Q: How can a small protein grip a surface where greasy helical side chains lie beside charged groups and exposed loop backbone? It has to cover the former without leaving the latter short of partners. The target is a bacterial enoyl-CoA hydratase/isomerase, and the minibinder has 64 residues.

The target sequence: MSAEQNHQGKVSREIIHDHILLLGLDRAEKYNAFDSHLIHALADELTAYEADDNLRCVVIFAHGKHFTAGLDLMELQPKLKDGVFQFDDQTINPWGIKGKQRTKPMVVAVHGYCYTAGIELMLNADVVIASEQTEFAQM

The starting binder: QSESEGRYLIIITFLKKSGRRIERFFVVDNEEELERVRRKVSRFQRNRSSIGLKSVSMRVIKLN

Folding the sequences together gives this model.
Amino acid sequence: MSAEQNHQGKVSREIIHDHILLLGLDRAEKYNAFDSHLIHALADELTAYEADDNLRCVVIFAHGKHFTAGLDLMELQPKLKDGVFQFDDQTINPWGIKGKQRTKPMVVAVHGYCYTAGIELMLNADVVIASEQTEFAQM
Amino acid sequence: QSESEGRYLIIITFLKKSGRRIERFFVVDNEEELERVRRKVSRFQRNRSSIGLKSVSMRVIKLN
């Protein structure tokens, strides 16, 4: 239990060129798998982005070797029954199908592996960029 | 208005240039959500070359 708190997902944030929000998935030791903390951190950052008239574009990348291994089902499973991951009406859903929709531009920059929920995040992006050296990984 | 009568199973198939396929499944609860997925898939077609995809296709099955 305490080890999960030490490995909780975070999102790094930096504003570059005055108007571009750079968000980094920050759970590299778990291959950036989405736990509840990473999900909520990303949703909160996109919500702040939507509301900030100074920010004109968001770019989502990930720290470490890979973009994301998808969902952290071990961490998420006990929380699914409680509805703990429902976003309120004011919170942007990063995946966009349900809930409050983002209206401002989003770029997703992928590298290494990009599994499941990462593919769905790319589906919600306006532009997807992959480095030439980091093609989708083969297994 | 019964949500079960408006629900849809969506299958999105991502075909890699290697010939390998990735399928993602979504259940949406109404026409508005279905249209959001349609728009996302349509928009995503413009991104496929940058990530090595040959095609992206969508199949919709209405759930009863």

A: The structures and outcomes here are all computed, not measured. The binder meets the site with its helix and neighboring strands. Residues numbered 95 and above are the target's; the others we discuss are the binder's. Each variant is built on, and compared with, the best design so far, the incumbent.

Q: In the binder's helix, Lys40 lies against the target's Gly96, Ile97 and Leu123 and hydrogen-bonds to Asn124. Asn47 touches Val127 and Val128 and bonds to the backbone of Asp126 and Val128. Give me a call on Lys40His with Asn47Ile: keep, cut, or indifferent?

A: Cut; predicted binding worsens greatly, and no reliable pose emerges. Lost hydrogen bonds may contribute, since isoleucine's side chain makes none.

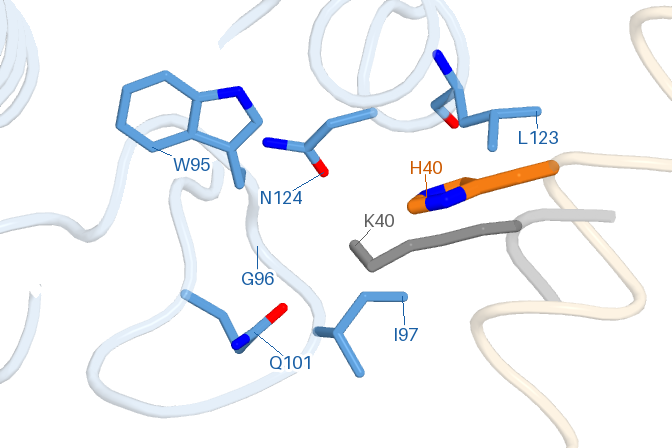
Lys40His near Ile97, Leu123 and Asn124, with the old side chain gray, the new one orange and target residues blue. Here and below, any dashes link polar atoms that lie close in one sampled model; the discussion ignores those that don't recur across predictions.

Q: Arg24, on the second strand, touches Thr116 and Ile119 and pairs with Glu120, while helical Ser42 has no stable partner. Does Arg24Tyr with Lys40Arg and Ser42Arg leave binding unchanged?

A: No, computed binding goes far down, with no trustworthy placement. Removing the Glu120 salt bridge is one possible cause.

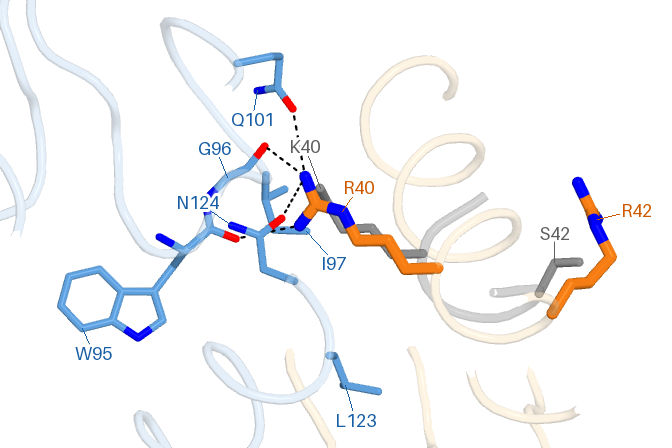
Lys40Arg and Ser42Arg, with target Trp95, Ile97 and Asn124.

Q: On the helix, Phe44 rests on Met122 and Leu123, and Ile51 on Met122, Val128 and Phe136. Is binding preserved, improved, or reduced following Phe44Tyr and Ile51Phe?

A: Sharply reduced in the prediction, which leaves the pose uncertain. The larger side chains may fit poorly in this setting.

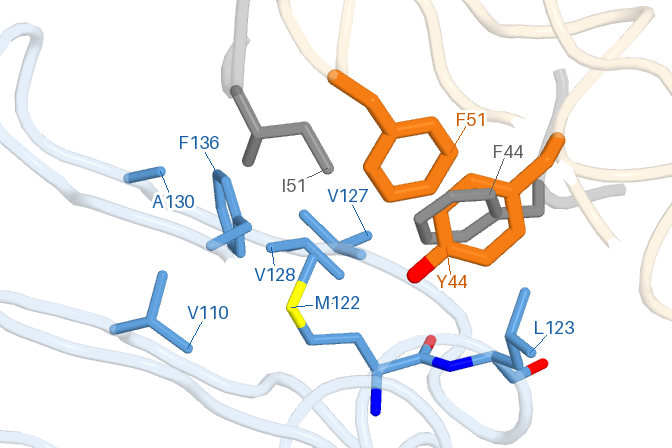
Phe44Tyr and Ile51Phe, with target Met122, Leu123, Val128 and Phe136.

Q: Is binding enhanced by combining Lys40Arg, beside Asn124, with Ile51Phe, beside Phe136?

A: No, it is predicted to be much diminished. Both mutations keep their chemical class, and there is no dependable structure to explain the loss.

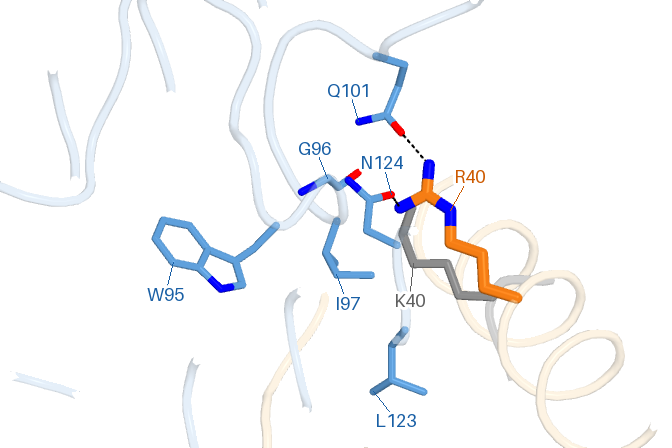
Lys40Arg, with target Ile97, Leu123 and Asn124.

Q: Ser4 sits in a loop without lasting target contact. With Ser4Glu, plus Phe44Tyr over Met122 and Leu123, would the binder hold on more firmly?

A: No, far less firmly as modelled, and with no settled pose. Perhaps the new hydroxyl lacks a partner on that greasy patch.

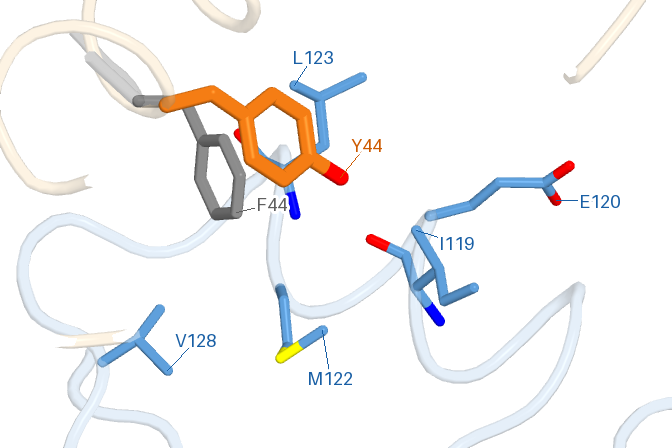
Phe44Tyr overlaid on the incumbent's pose, with target Glu120, Met122 and Leu123.

Q: So if I introduce Arg24Tyr, Lys40Arg and Ile51Phe, changing the residues that meet Glu120, Asn124 and Phe136, does binding go down?

A: Yes, predicted binding drops steeply. No credible complex shows why, and the starting design remains the incumbent.

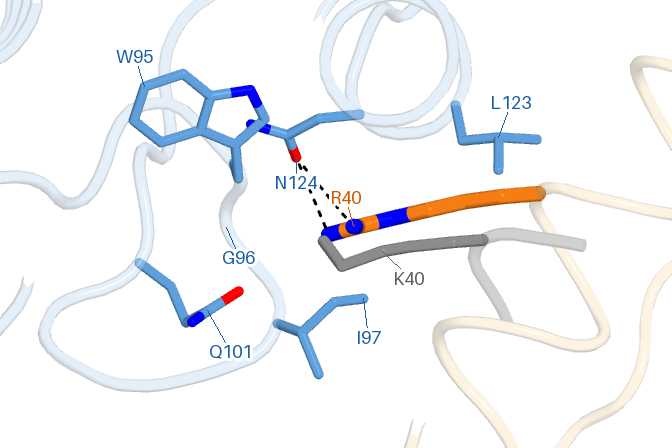
Lys40Arg, with target Gly96, Ile97 and Asn124.

Q: Lys40, Phe44 and Ile51 together cover the target's Met122 to Asn124. What is your call on Lys40Arg, Phe44Tyr and Ile51Phe: keep, cut, or indifferent?

A: Keep; predicted binding improves greatly, and all three enter the incumbent. The pose shifts. Arg40 forms a salt bridge with Glu120 and hydrogen-bonds to Asn124 and the Trp95 backbone. Tyr44 lies on Ile119 and Leu123 and bonds to Glu120 and Gln138. Phe51 nestles among Ile119, Met122, Leu123 and Phe136.

In the strands, Arg24 gives up Thr116 and Glu120, Phe14 moves from Ile119 to Gln138, Ile22 also reaches Gln138, and Val27 gains a backbone hydrogen bond with Lys98.

The variants lacking only Arg40 or only Tyr44 fare badly, so these two appear to cooperate, plausibly by sharing the Glu120 carboxylate. Phe51's own contribution is not isolated.

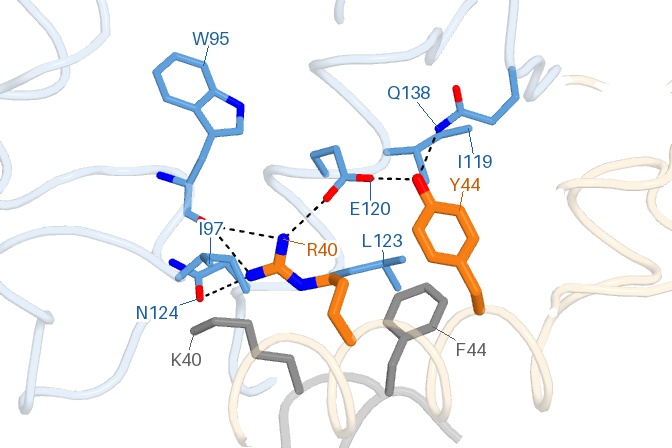
Lys40Arg and Phe44Tyr, with target Trp95, Glu120, Asn124 and Gln138.

Q: Phe14, on the first strand, now touches Gln138, loop residue Asp29 pairs with Lys98, and Tyr44 bonds to Glu120. Do Phe14Lys, Asp29Val and Tyr44Asp leave binding unchanged?

A: No, modelled binding falls a long way, with no clear pose. Likely liabilities are the lost salt bridge and a negative charge placed near Glu120.

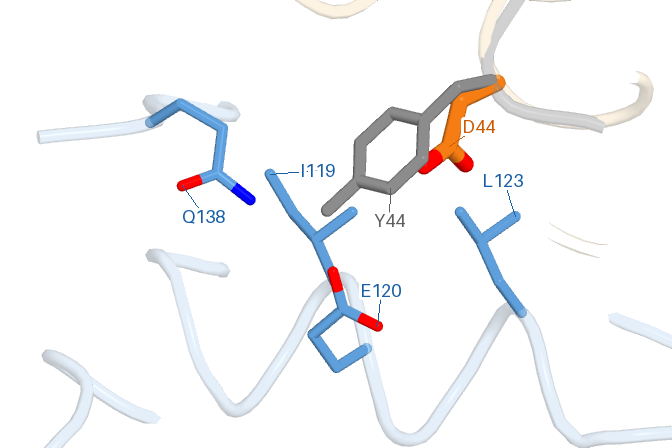
Tyr44Asp overlaid on the incumbent's pose, with target Ile119, Glu120 and Gln138.

Q: Arg24 now bonds to the Met139 backbone, and Tyr44 covers Ile119 and Leu123. Is binding preserved, improved, or reduced following Arg24Leu and Tyr44Ile?

A: Greatly reduced, by prediction, and the placement is unreliable. Neither replacement can form side-chain hydrogen bonds, suggesting that greasiness alone is insufficient.

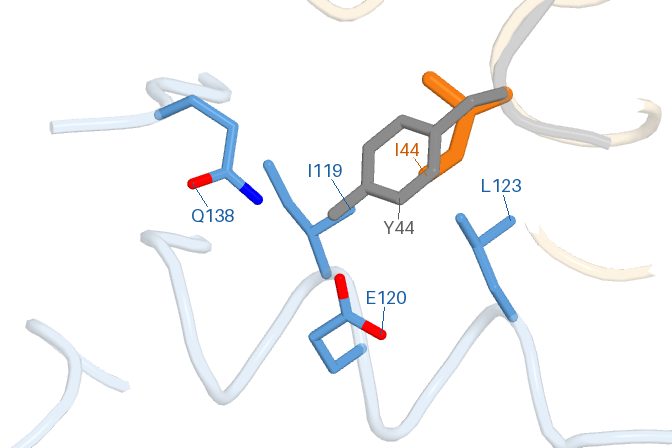
Tyr44Ile overlaid on the incumbent's pose, with target Ile119, Glu120 and Leu123.

Q: Arg40 and Tyr44 both engage Glu120. Is binding enhanced by the variant with Arg40Gln and Tyr44Leu?

A: No, expected binding is heavily diminished, with no convincing pose. Glu120 presumably loses both its positive partner and its hydroxyl donor.

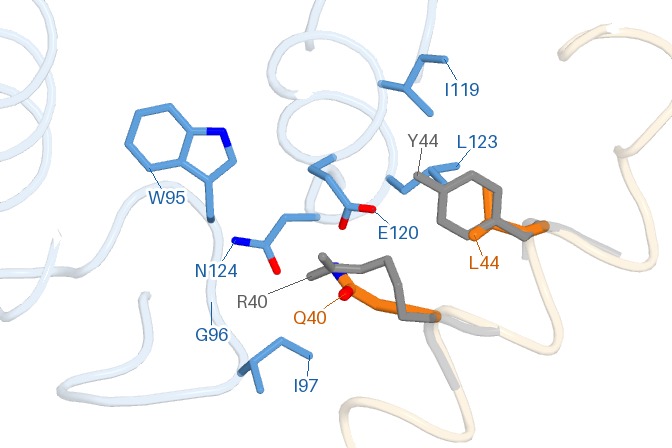
Arg40Gln and Tyr44Leu overlaid on the incumbent's pose, with target Trp95, Glu120 and Leu123.

Q: Strand residue Val28 grazes Ile97 and Lys98. In the helix, Glu33 pairs with Lys98, while Arg36 bonds to the Ile97 backbone and touches Gln101. Would Val28Leu, Glu33Leu and Arg36Lys give a firmer hold?

A: No, the predicted hold is much weaker and the pose unresolved. Losing a charge pair and shortening a hydrogen-bond donor may release this target loop.

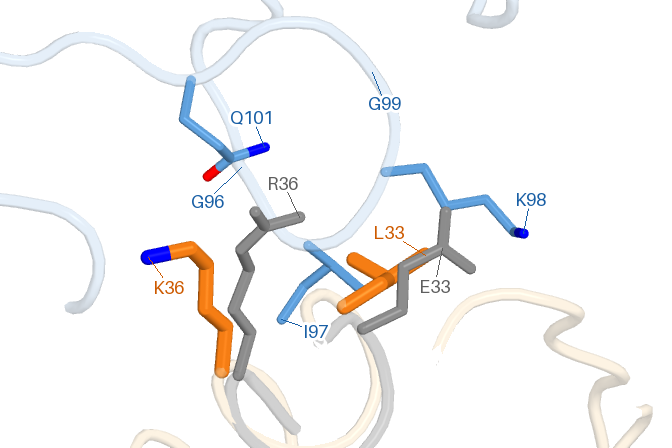
Glu33Leu and Arg36Lys overlaid on the incumbent's pose, with target Ile97, Lys98 and Gln101.

Q: So if I introduce Arg24Ser at the Met139 contact, and Phe51Leu in the patch around Met122 and Phe136, does binding go down?

A: Yes, computed binding drops severely, without a secure placement. Serine may be too short to reach, and leucine may fill the patch less well.

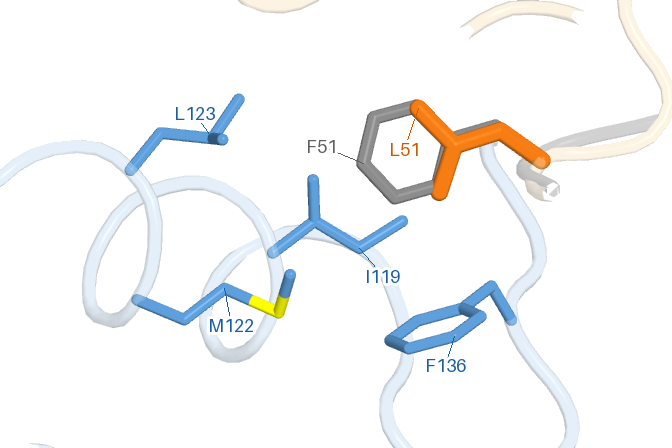
Phe51Leu overlaid on the incumbent's pose, with target Ile119, Met122, Leu123 and Phe136.

Q: Asp29 pairs with Lys98, and Arg40 with Glu120. Give me a call on Asp29Tyr with Arg40Lys: keep, cut, or indifferent?

A: Cut; predicted binding is far worse and the pose doubtful. Tyrosine removes a charge, and lysine probably cannot reproduce arginine's spread of hydrogen bonds.

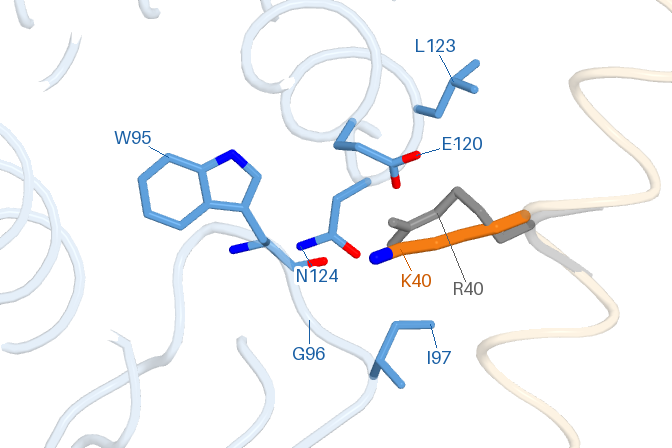
Arg40Lys overlaid on the incumbent's pose, with target Trp95, Glu120 and Asn124.

Q: On the helix, Val37 leans on Ile97, while Arg43 touches Leu123 and bonds to the backbone of Leu123 and Ala125. Do Val37Ala and Arg43Lys leave binding unchanged?

A: No, modelled binding goes up, and both join the incumbent. Ala37 only brushes Ile97, and the binder's Phe26 now settles against that residue. Lys43 keeps the Leu123 contacts but not the Ala125 bond. The smaller alanine may make room for Phe26, though either mutation could account for the gain.

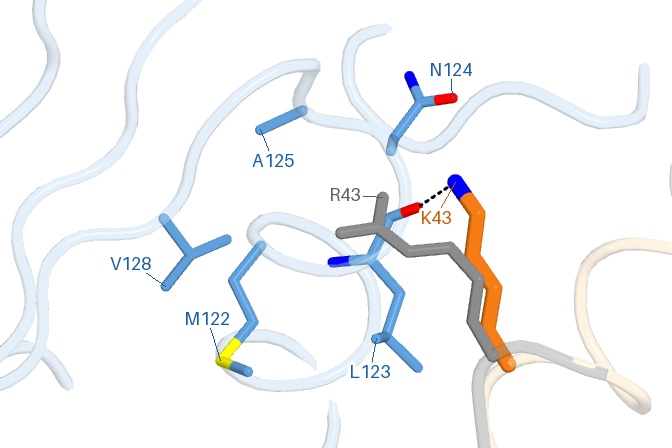
Arg43Lys, with target Leu123, Asn124 and Ala125.

Q: Glu33 still pairs with Lys98, and Lys43 bonds to Leu123. Is binding preserved, improved, or reduced following Glu33Lys and Lys43Tyr?

A: Predicted to be greatly reduced, with no well-defined complex. The reversed charge probably repels Lys98, and tyrosine may forfeit the backbone bond.

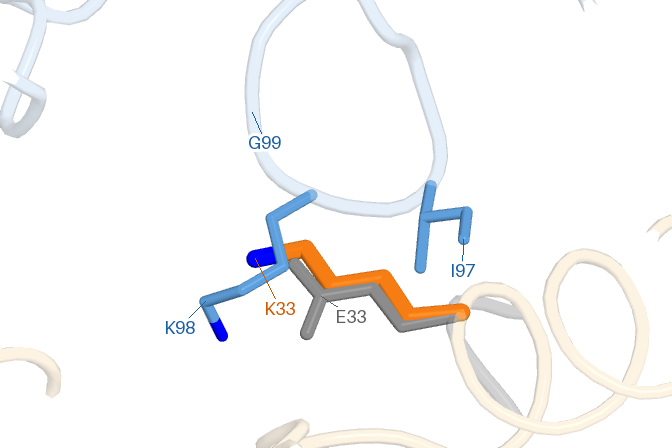
Glu33Lys overlaid on the incumbent's pose, with target Ile97, Lys98 and Gly99.

Q: On the second strand, Ile22 contacts Gln138 and Met139, and Arg24 bonds to the Met139 backbone. Is binding enhanced by Ile22Val with Arg24Tyr?

A: No, computed binding is diminished. Val22 retains only Met139, and Tyr24 merely skims Gln138. Thinner contact with this target loop is the likely cost.

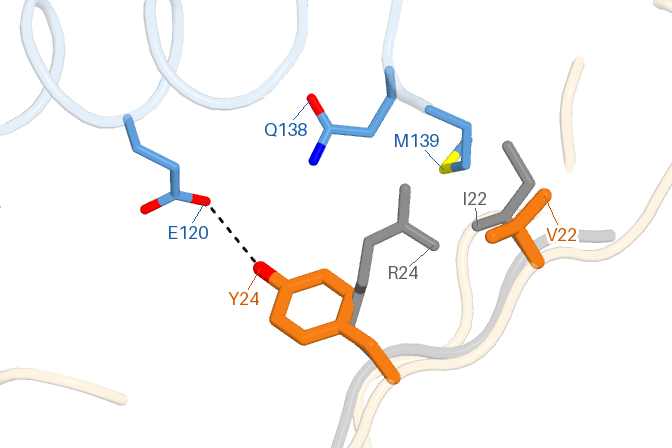
Ile22Val and Arg24Tyr, with target Glu120, Gln138 and Met139.

Q: Loop residue Gly6 has no regular partner, and helical Ser50 scarcely reaches Phe136. With Gly6Ala, Ser50Leu and, at the Met139 contact, Arg24Tyr, would the binder hold on more firmly?

A: No, about as firmly as before in the prediction, so the incumbent stays. Tyr24 hydrogen-bonds to Gln138, Leu50 rests on Phe136, and Ala6 stays unengaged. The new contacts may offset the lost Met139 bond.

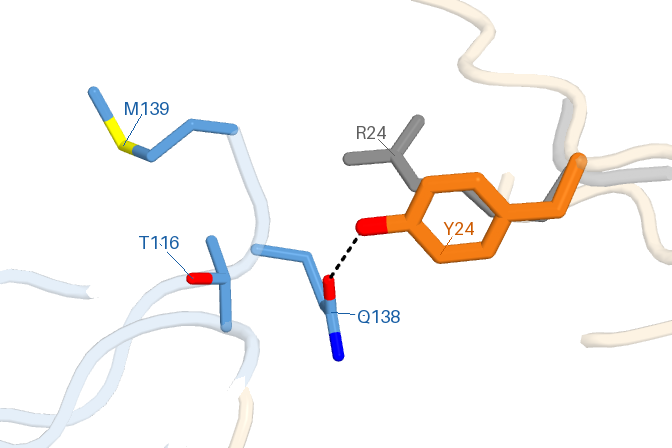
Arg24Tyr, with target Thr116, Gln138 and Met139.

Q: Ser55, on the third strand, makes no persistent contact. So if I introduce Ser55Thr, with Arg24Tyr by Met139 and Ser50Leu by Phe136, does binding go down?

A: Yes, predicted binding drops sharply. Leu50 again meets Phe136 and the binder's Arg20 picks up the Met139 backbone, but neither Tyr24 nor Thr55 steadily engages the target. These contacts do not explain so large a fall.

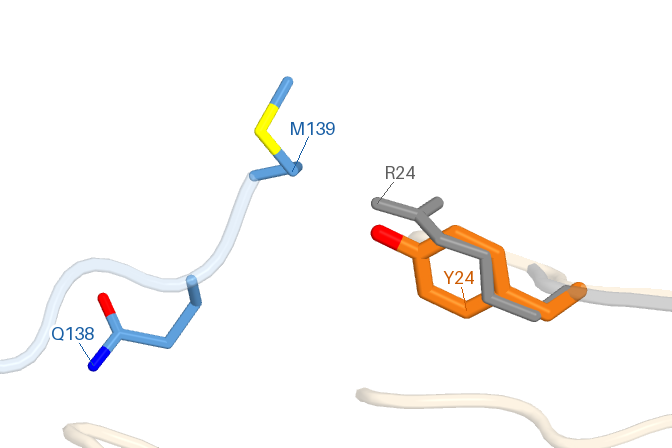
Arg24Tyr, with target Gln138 and Met139.

Q: Which design comes out best overall?

A: The one carrying Val37Ala, Lys40Arg, Arg43Lys, Phe44Tyr and Ile51Phe. It is predicted to bind far better than the start, with a confidently modelled interface.

Its sequence: QSESEGRYLIIITFLKKSGRRIERFFVVDNEEELERARRRVSKYQRNRSSFGLKSVSMRVIKLN

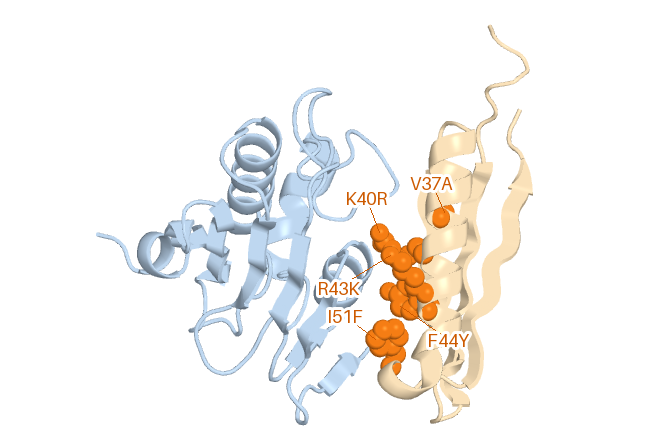
The whole final complex, with the target pale blue, the binder pale orange and side chains that differ from the start as orange spheres.

Q: What does this target want from a binder?

A: The predictions favor a helix presenting Arg40, Tyr44 and Phe51 as a set. Arginine and tyrosine satisfy the target's Glu120 and nearby polar groups, while the two rings cover Ile119, Met122, Leu123 and Phe136. Around that core, they favor acidic residues at 29 and 33 for Lys98, Arg36 and Phe26 against Ile97, and small Ala37 together with Lys43. Ile22 and Arg24 hold the loop at Gln138 and Met139, although tyrosine at 24 is tolerated in one combination.

They disfavor variants that install only part of the core, put aliphatic or acidic residues at 44, or remove the charges facing Lys98. Because the mutations come in groups, these preferences apply more securely to combinations than to single residues.